The surface we are looking at is formed mainly by two helical stretches of CRRSP14, the putative cysteine-rich repeat secretory protein 14 of Arabidopsis thaliana. It mixes charged side chains with hydrophobic patches, and a nanobody covers it chiefly with its CDR2 and CDR3 loops.

Here is the target: LNMNNPYLYHKCSANQGEYKLGSLYKKSLDSGIQQLSKDNEVFRGGFVYMDHTDPNGTLRVYITFQCRGDIYGSHCRSCFATARAELFKRCPRDKAAIIWYDQCFLEFSSISTGGKINYDDNICIDTARARPNAKTHTGDDSVLEFLRLFENLTNIAVTKRNNFVKDVEKPALYAAGEKRFGNKKIYVMVQCTHDLTPRACVECVNHNVRQFQDCYEDKPVGLKKGARVLGRSCNFRFERYPFVNAKTSPNYLKF

And here is the starting nanobody: QVQLQESGGGLVQAGGSLRLSCTTSGFTFSYYAFSWFRQAPGEEREFVGAISWSGMNTDYADSVKGRFTISRDNAKNTFYLQMNSLKTEDTAVYYCAADRGYYFWYESSIYDYWGQGTQVTVSS

In silico complex, binder last:
């Protein structure tokens, strides 16, 4: 397994205000994060949305955590520990904040977020920023083939259950795969937060891909050396090199 | 100028069939996903079914699954809705909608391009 887990981005959301040290909000937030840290089912499944209240029911904090769809168990827990520590260092007083790592994200908010697509704060990250010396190959002939792979992965994500987790009825809302174009290969991953419906996941990913086009002011995907779009409710990534563990990716697609 | 035009609506008895067509012009048809929506009087526009840009993926509202089939013919720039085993509750104005993208939307407010609608009336 790849243990490398670089920081990607964070956002401290000023629009929900700040809390004071020692406040009930901070105590409730710490209590919710601590409860999450002890829940082995979160790290076995790789996702939680928590509507957490103080013992008297007077304050609510909403916490979302998700590991990348190929990351489970101790690796998912390790990413949570890293994200937890860094999020509070970077956003020490904000009532809402999110941090993305390569292998997971952690978010908290004073406003309910569960089951709904959040289109705010989509972030484009290119391969040069994340892996500055990585070799890349571009080809104009790959645009339609990339879009076909992306469509196939979207369909897999929203129709196929995760065969590594006991959630028999719900689709994984994650898919990854690779496709060969002559002497070139491309690797793609899509993932939605697991609290979305399959149809909401389709819409989130559609929006996410459209935003990718805006970030680069070029033709759609397939013309760049690699990139990802991070969103609060979904993300995708494409690279010219493997970046997920195919053996632990549910329903991995190889062309 | 982008244009979508529905046709094929009309009056039909319950249990019958109709085929709606959505003919398009003014854009490159093969780069678009398409959806059918319907609206009964006093109700909001309701998702009926959709097809992706490549034709590879379709989806339908639960109320019409197994009865309705969507297809596209890129050579004719036309998107179809085959409606079988019609029920009185299928009575509505049917709209086609288009979006430039590889997949379709369930949310009607996102679509920029719409037809004018065609009335389907199912009598008992």
């Amino acid at each position: 397994l790849n243990m490398n887990n670089p920081y990607l981005y964070h956002k401290c959301s000023a629009n929900q205000g700040e809390y004071k040290l020692g406040s009930l909000y901070k105590k409730s937030l710490d209590s919710g994060i601590q409860q999450l840290s002890k829940d082995n089912e979160v790290f076995r499944g790789g996702f939680v949305y928590m509507d957490h209240t103080d013992p008297n029911g007077t304050l609510r904090v909403y916490i979302t955590f998700q590991c990348r769809g190929d990351i489970y168990g101790s690796h998912c827990r390790s990413c949570f520990a890293t994200a937890r520590a860094e999020l509070f260092k970077r956003c020490p007083r904000d009532k809402a904040a999110i941090i993305w790592y390569d292998q997971c994200f952690l978010e908290f908010s004073s406003i309910s977020t569960g089951g709904k697509i959040n289109y705010d704060d989509n972030i484009c990250i290119d391969t040069a920023r994340a892996r500055p010396n990585a070799k890349t190959h571009t080809g104009d002939d790959s645009v339609l083939e990339f879009l076909r792979l992306f469509e196939n992965l979207t369909n897999i994500a929203v129709t196929k259950r995760n065969n590594f987790v006991k959630d028999v009825e719900k689709p994984a809302l994650y898919a990854a795969g690779e496709k060969r174009f002559g002497n070139k290969k491309i690797y793609v991953m899509v993932q939605c937060t697991h609290d979305l419906t399959p149809r909401a996941c389709v819409e989130c990913v559609n929006h996410n891909v459209r935003q990718f086009q805006d970030c680069y002011e070029d033709k759609p995907v397939g013309l760049k050396k690699g990139a990802r779009v991070l969103g609060r409710s979904c993300n995708f990534r494409f690279e010219r090199y493997p970046f997920v563990n195919a053996k632990t990716s549910p329903n991995y697609l190889k062309f | 100028q982008v244009q979508l035009q529905e046709s094929g609506g009309g009056l039909v008895q319950a249990g019958g069939s109709l085929r709606l067509s959505c003919t398009t012009s003014g854009f490159t048809f093969s780069y678009y996903a398409f959806s059918w929506f319907r609206q009964a009087p006093g109700e909001e526009r309701e998702f009926v079914g959709a097809i992706s840009w490549s034709g590879m993926n379709t989806d339908y509202a639960d109320s019409v699954k197994g009865r309705f089939t969507i297809s596209r013919d890129n050579a004719k720039n036309t998107f179809y809705l085959q409606m079988n085993s019609l029920k009185t509750e299928d009575t509505a104005v049917y709209y086609c909608a288009a979006d430039r993208g590889y997949y379709f939307w369930y949310e009607s407010s996102i679509y920029d391009y719409w037809g004018q609608g065609t009335q389907v009336t199912v009598s008992s």

We number each chain sequentially, without an antibody numbering scheme. The binder's CDR2 gathers around target E151, while aromatic residues of CDR3 lie across both helices. Binder D59 and D99 form salt bridges with target R199 and R210, respectively.

All structures and effects on binding here are computed, and none has been tested experimentally. We compare each variant with the working design, the best one so far.

## Position 52

We begin with S to R at position 52, in CDR2, and the variant ranks lower. The serine hydrogen bonds to target E151. Arginine might seem a natural partner for glutamate, but the complex can no longer be modeled reliably. Perhaps the long side chain has no room where a hydroxyl fits.

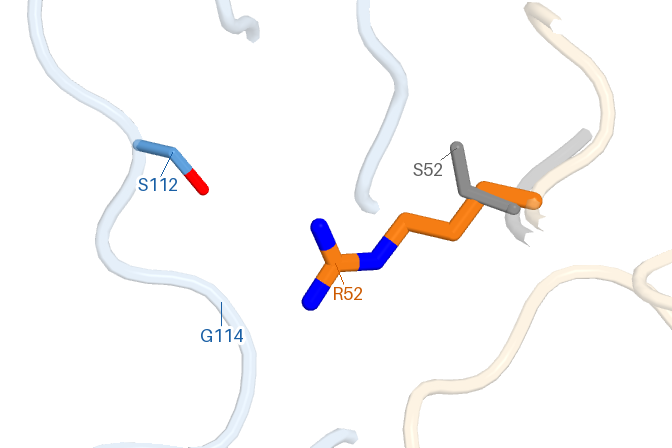
S to R at position 52, with the old binder overlaid on the new pose: old side chain gray, new one orange, and target residues, here S112 and G114, blue. Dashes in these pictures mark polar contacts in a single prediction; the text goes by what most predictions agree on, which may be fewer bonds.

## Position 107

E to H at position 107, in CDR3, leaves the ranking essentially unchanged. Both residues hydrogen bond to target E203 through the backbone. Histidine adds packing and another hydrogen bond there, but extra contacts need not bring an advantage. We keep glutamate.

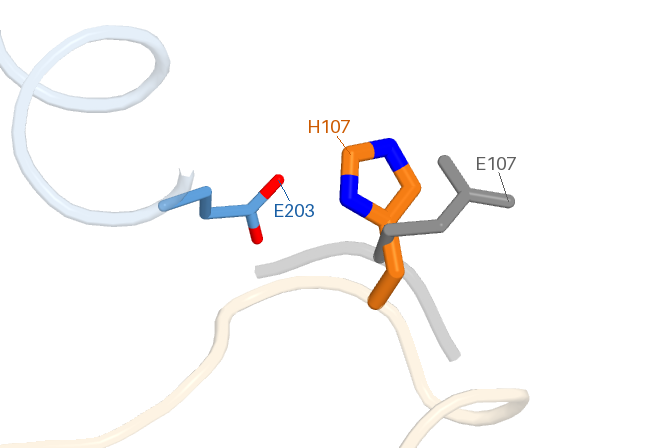
E to H at position 107, beside target E203.

## Position 101

The calculation favors G to S at position 101. Glycine has no consistent target contact, whereas serine grazes target N206, and neighboring binder Y102 now rests against N206 too. Serine is less flexible than glycine and may steady this part of CDR3. It joins the working design.

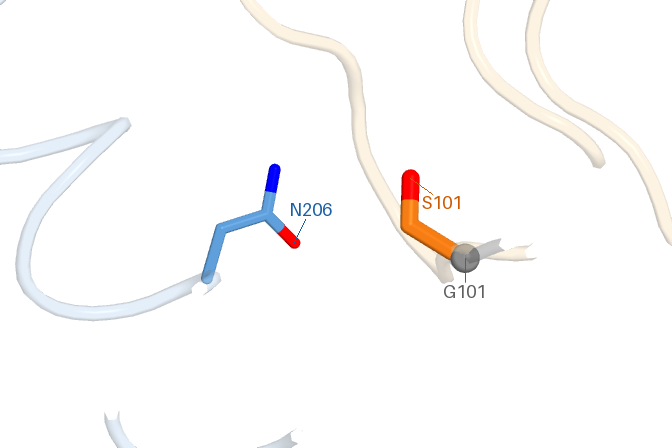
G to S at position 101, beside target N206.

## Position 99, asparagine

With D to N at position 99, the variant ranks far lower. Aspartate makes the salt bridge to target R210; with asparagine, the binder's placement becomes uncertain. The two are nearly the same size, which points to the lost charge.

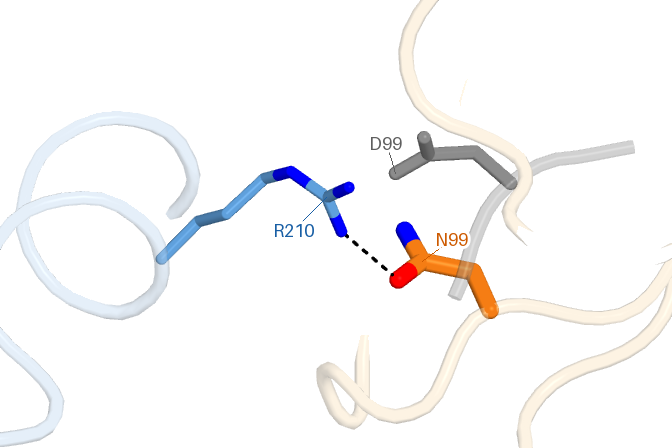
D to N at position 99, with target R210.

## Position 99, glutamine

D to Q at position 99 also ranks much worse. Glutamine reaches farther, but it cannot form a salt bridge with target R210, and again no dependable structure emerges. A neutral amide of either length seems a poor substitute, so aspartate stays.

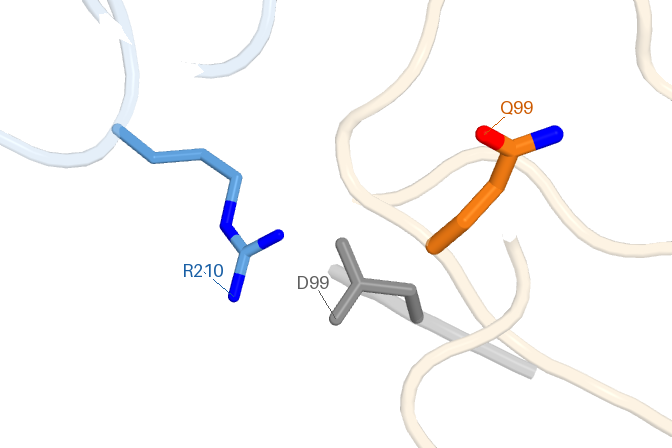
D to Q at position 99, with target R210.

## Position 57, aspartate

Back in CDR2, N to D at position 57 is strongly disfavored. Asparagine hydrogen bonds to target E151 and lies against both it and N155. The new model is too uncertain to interpret, but aspartate lacks the amide's hydrogen bond donor and would plausibly repel the glutamate.

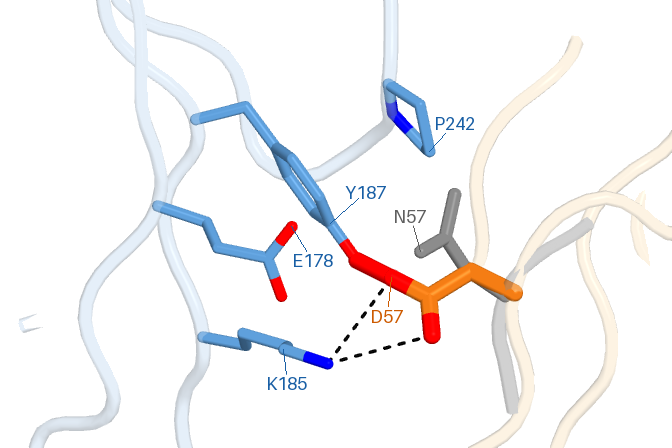
N to D at position 57, with the old binder overlaid on the new pose and target E178, K185, Y187 and P242 drawn.

## Position 104

Swapping F to W at position 104 puts the variant far lower in the ranking. Phenylalanine hydrogen bonds to target N206 through its backbone, as tryptophan could in principle, yet the binder finds no convincing placement. The contacts do not explain this, though the larger ring may disturb CDR3.

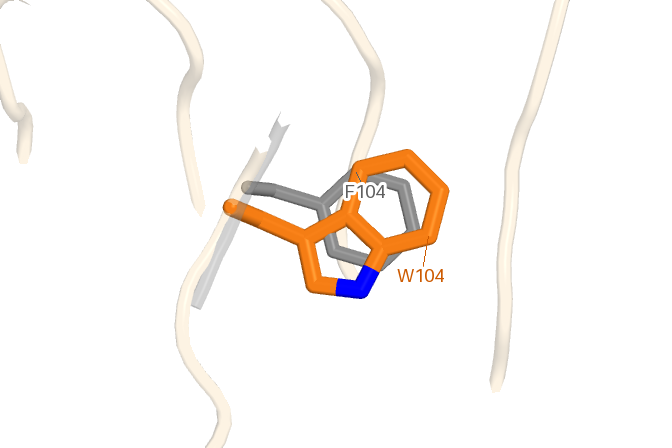
F to W at position 104, with the old binder overlaid on the new pose and no target residue near enough to draw.

## Position 56

M to E at position 56 ranks higher, and we carry it forward. Methionine brushes target R148, E151 and N152, and glutamate brushes just the latter two. Elsewhere, binder Y102 gains packing against target T154, and binder E107 against target E203. The benefit may be indirect, since the local contacts offer little explanation.

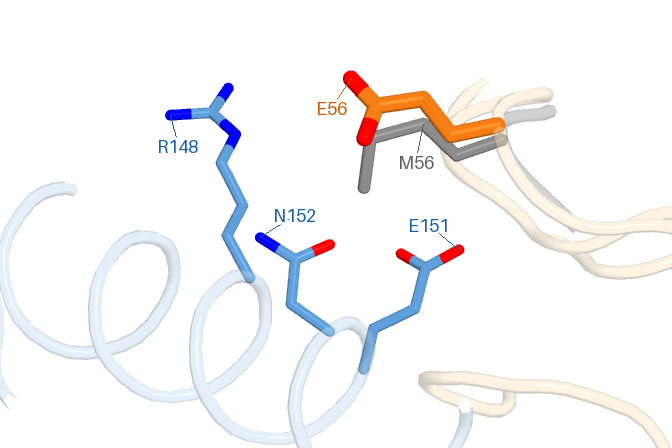
M to E at position 56, with target R148, E151 and N152.

## Position 59, serine

The calculation strongly disfavors D to S at position 59. Aspartate pairs with target R199, and with serine the binding geometry is left unresolved. A short, neutral hydroxyl presumably cannot replace that salt bridge.

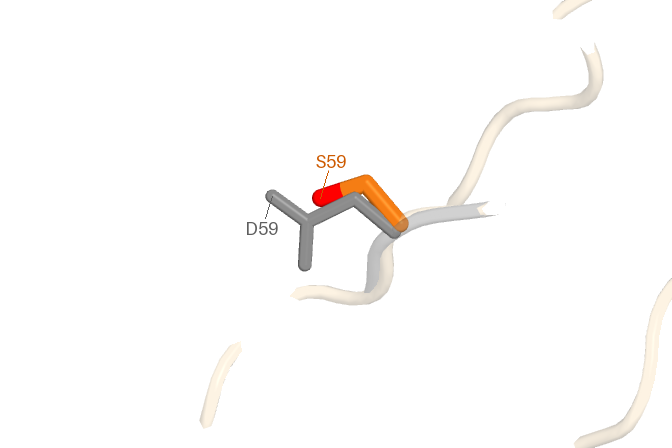
D to S at position 59, with the old binder overlaid on the new pose and no target residue within drawing range.

## Position 59, glutamate

What about D to E at position 59? It ranks far worse as well. Glutamate retains the charge that pairs with target R199, yet it yields no trustworthy complex. Taken together, the two swaps suggest that this site needs both the charge and the shorter reach of aspartate.

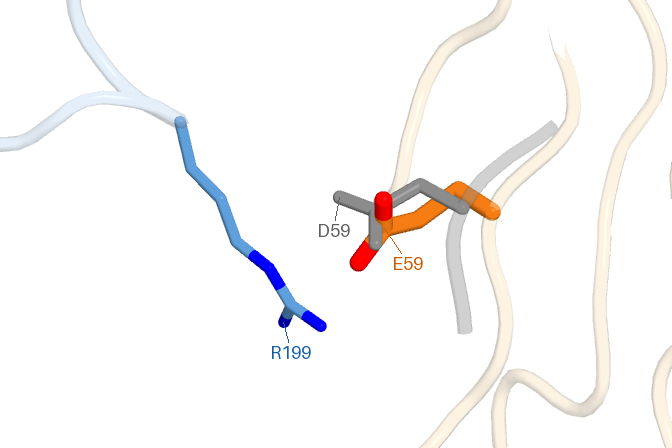
D to E at position 59, with target R199.

## Position 57, isoleucine

N to I at position 57 ranks much lower. Asparagine's contacts with target E151 and N155 give way to an unreliable model. Isoleucine and aspartate are very different, but neither side chain can donate a hydrogen bond to E151, which may be their shared problem.

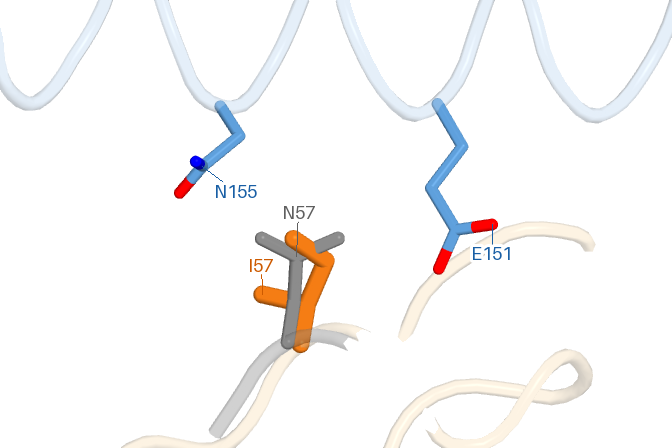
N to I at position 57, with target E151 and N155.

## Position 110

With I to R at position 110, in CDR3, the variant ranks far higher. Isoleucine only skims target E203 and R210. Arginine forms a salt bridge with E203, hydrogen bonds to target Y119 and H207, and lies against H207. Its length and charge appear well suited to this polar patch.

Farther away, binder Y31 now meets target L144 and binder E56 pairs with target R148, while binder W105 loses contact with target R210. The arginine enters the working design.

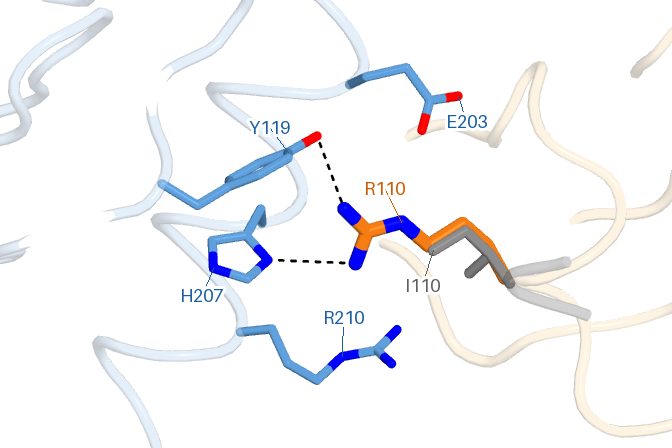
I to R at position 110, with target Y119, E203, H207 and R210.

## Position 105

W to Q at position 105 is heavily disfavored. Tryptophan spreads over target E203, N206 and H207, while glutamine retains only N206. Binder S101 and Y102 gain contacts, but Y31 loses target L144 and E56 loses its salt bridge. The broad ring probably provides support that a slender amide cannot, and we keep it.

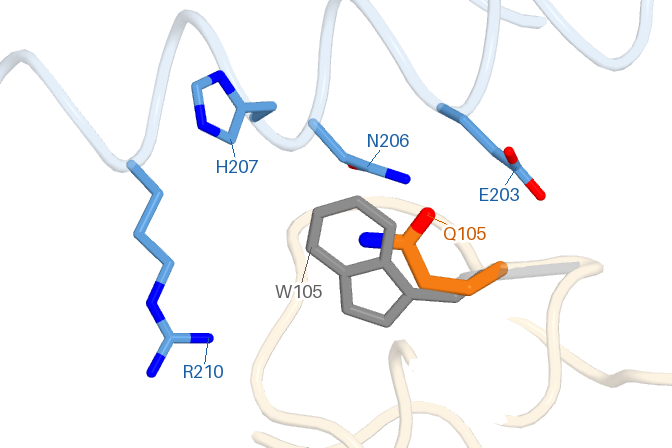
W to Q at position 105, with target E203, N206, H207 and R210.

## Position 102

Y to F at position 102 ranks about level with the working design. Removing the hydroxyl removes a hydrogen bond to target T154, but the ring keeps its packing partners and adds target L147 and V205. These changes may offset each other. Tyrosine stays.

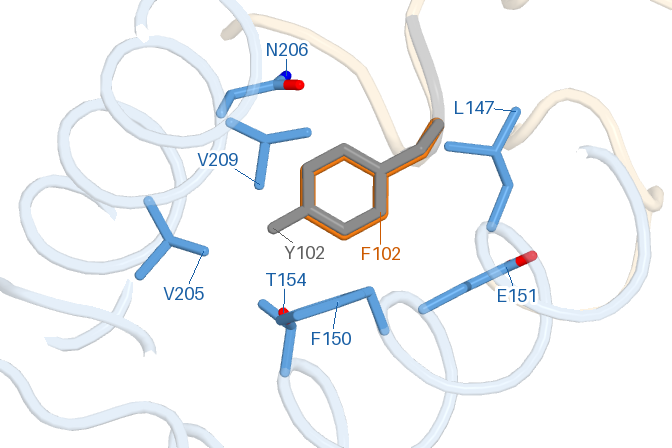
Y to F at position 102, with target L147, F150, E151, T154, V205, N206 and V209.

## What this surface asks of a binder

The best design overall combines G to S at position 101, M to E at position 56 and I to R at position 110. It ranks far higher than the start, and its interface is predicted with confidence.

Here is its sequence: QVQLQESGGGLVQAGGSLRLSCTTSGFTFSYYAFSWFRQAPGEEREFVGAISWSGENTDYADSVKGRFTISRDNAKNTFYLQMNSLKTEDTAVYYCAADRSYYFWYESSRYDYWGQGTQVTVSS

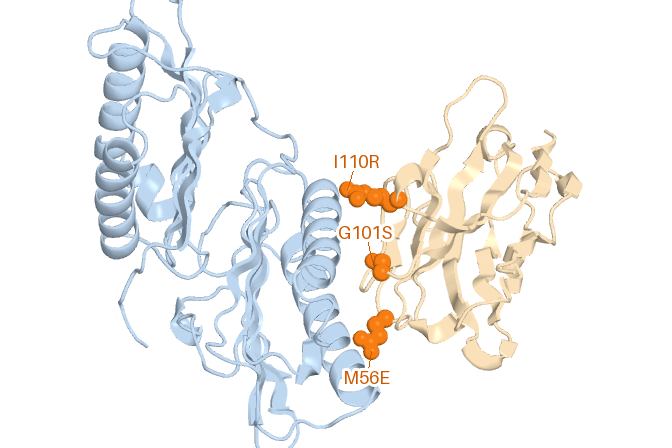
The whole final complex, with the target pale blue, the binder pale orange and the side chains that differ from the start as orange spheres.

So what should you take away? In CDR2, the predictions favor compact hydrogen bond donors facing target E151, particularly binder S52 and N57. They also favor matched charges: binder D59 with target R199, D99 with target R210, and R110 with target E203. Binder E56 is favored too, although its bridge to target R148 appears only once R110 is present.

In CDR3, they favor serine at 101, which ends up hydrogen bonded to target N206, along with phenylalanine at 104 and the broad tryptophan ring at 105. Position 102 accepts tyrosine or phenylalanine, and 107 accepts glutamate or histidine.

The predictions argue against adding bulk at 52 or 104, losing the donor at 57, neutralizing either aspartate, lengthening the one at 59, or trading the ring at 105 for a smaller polar side chain.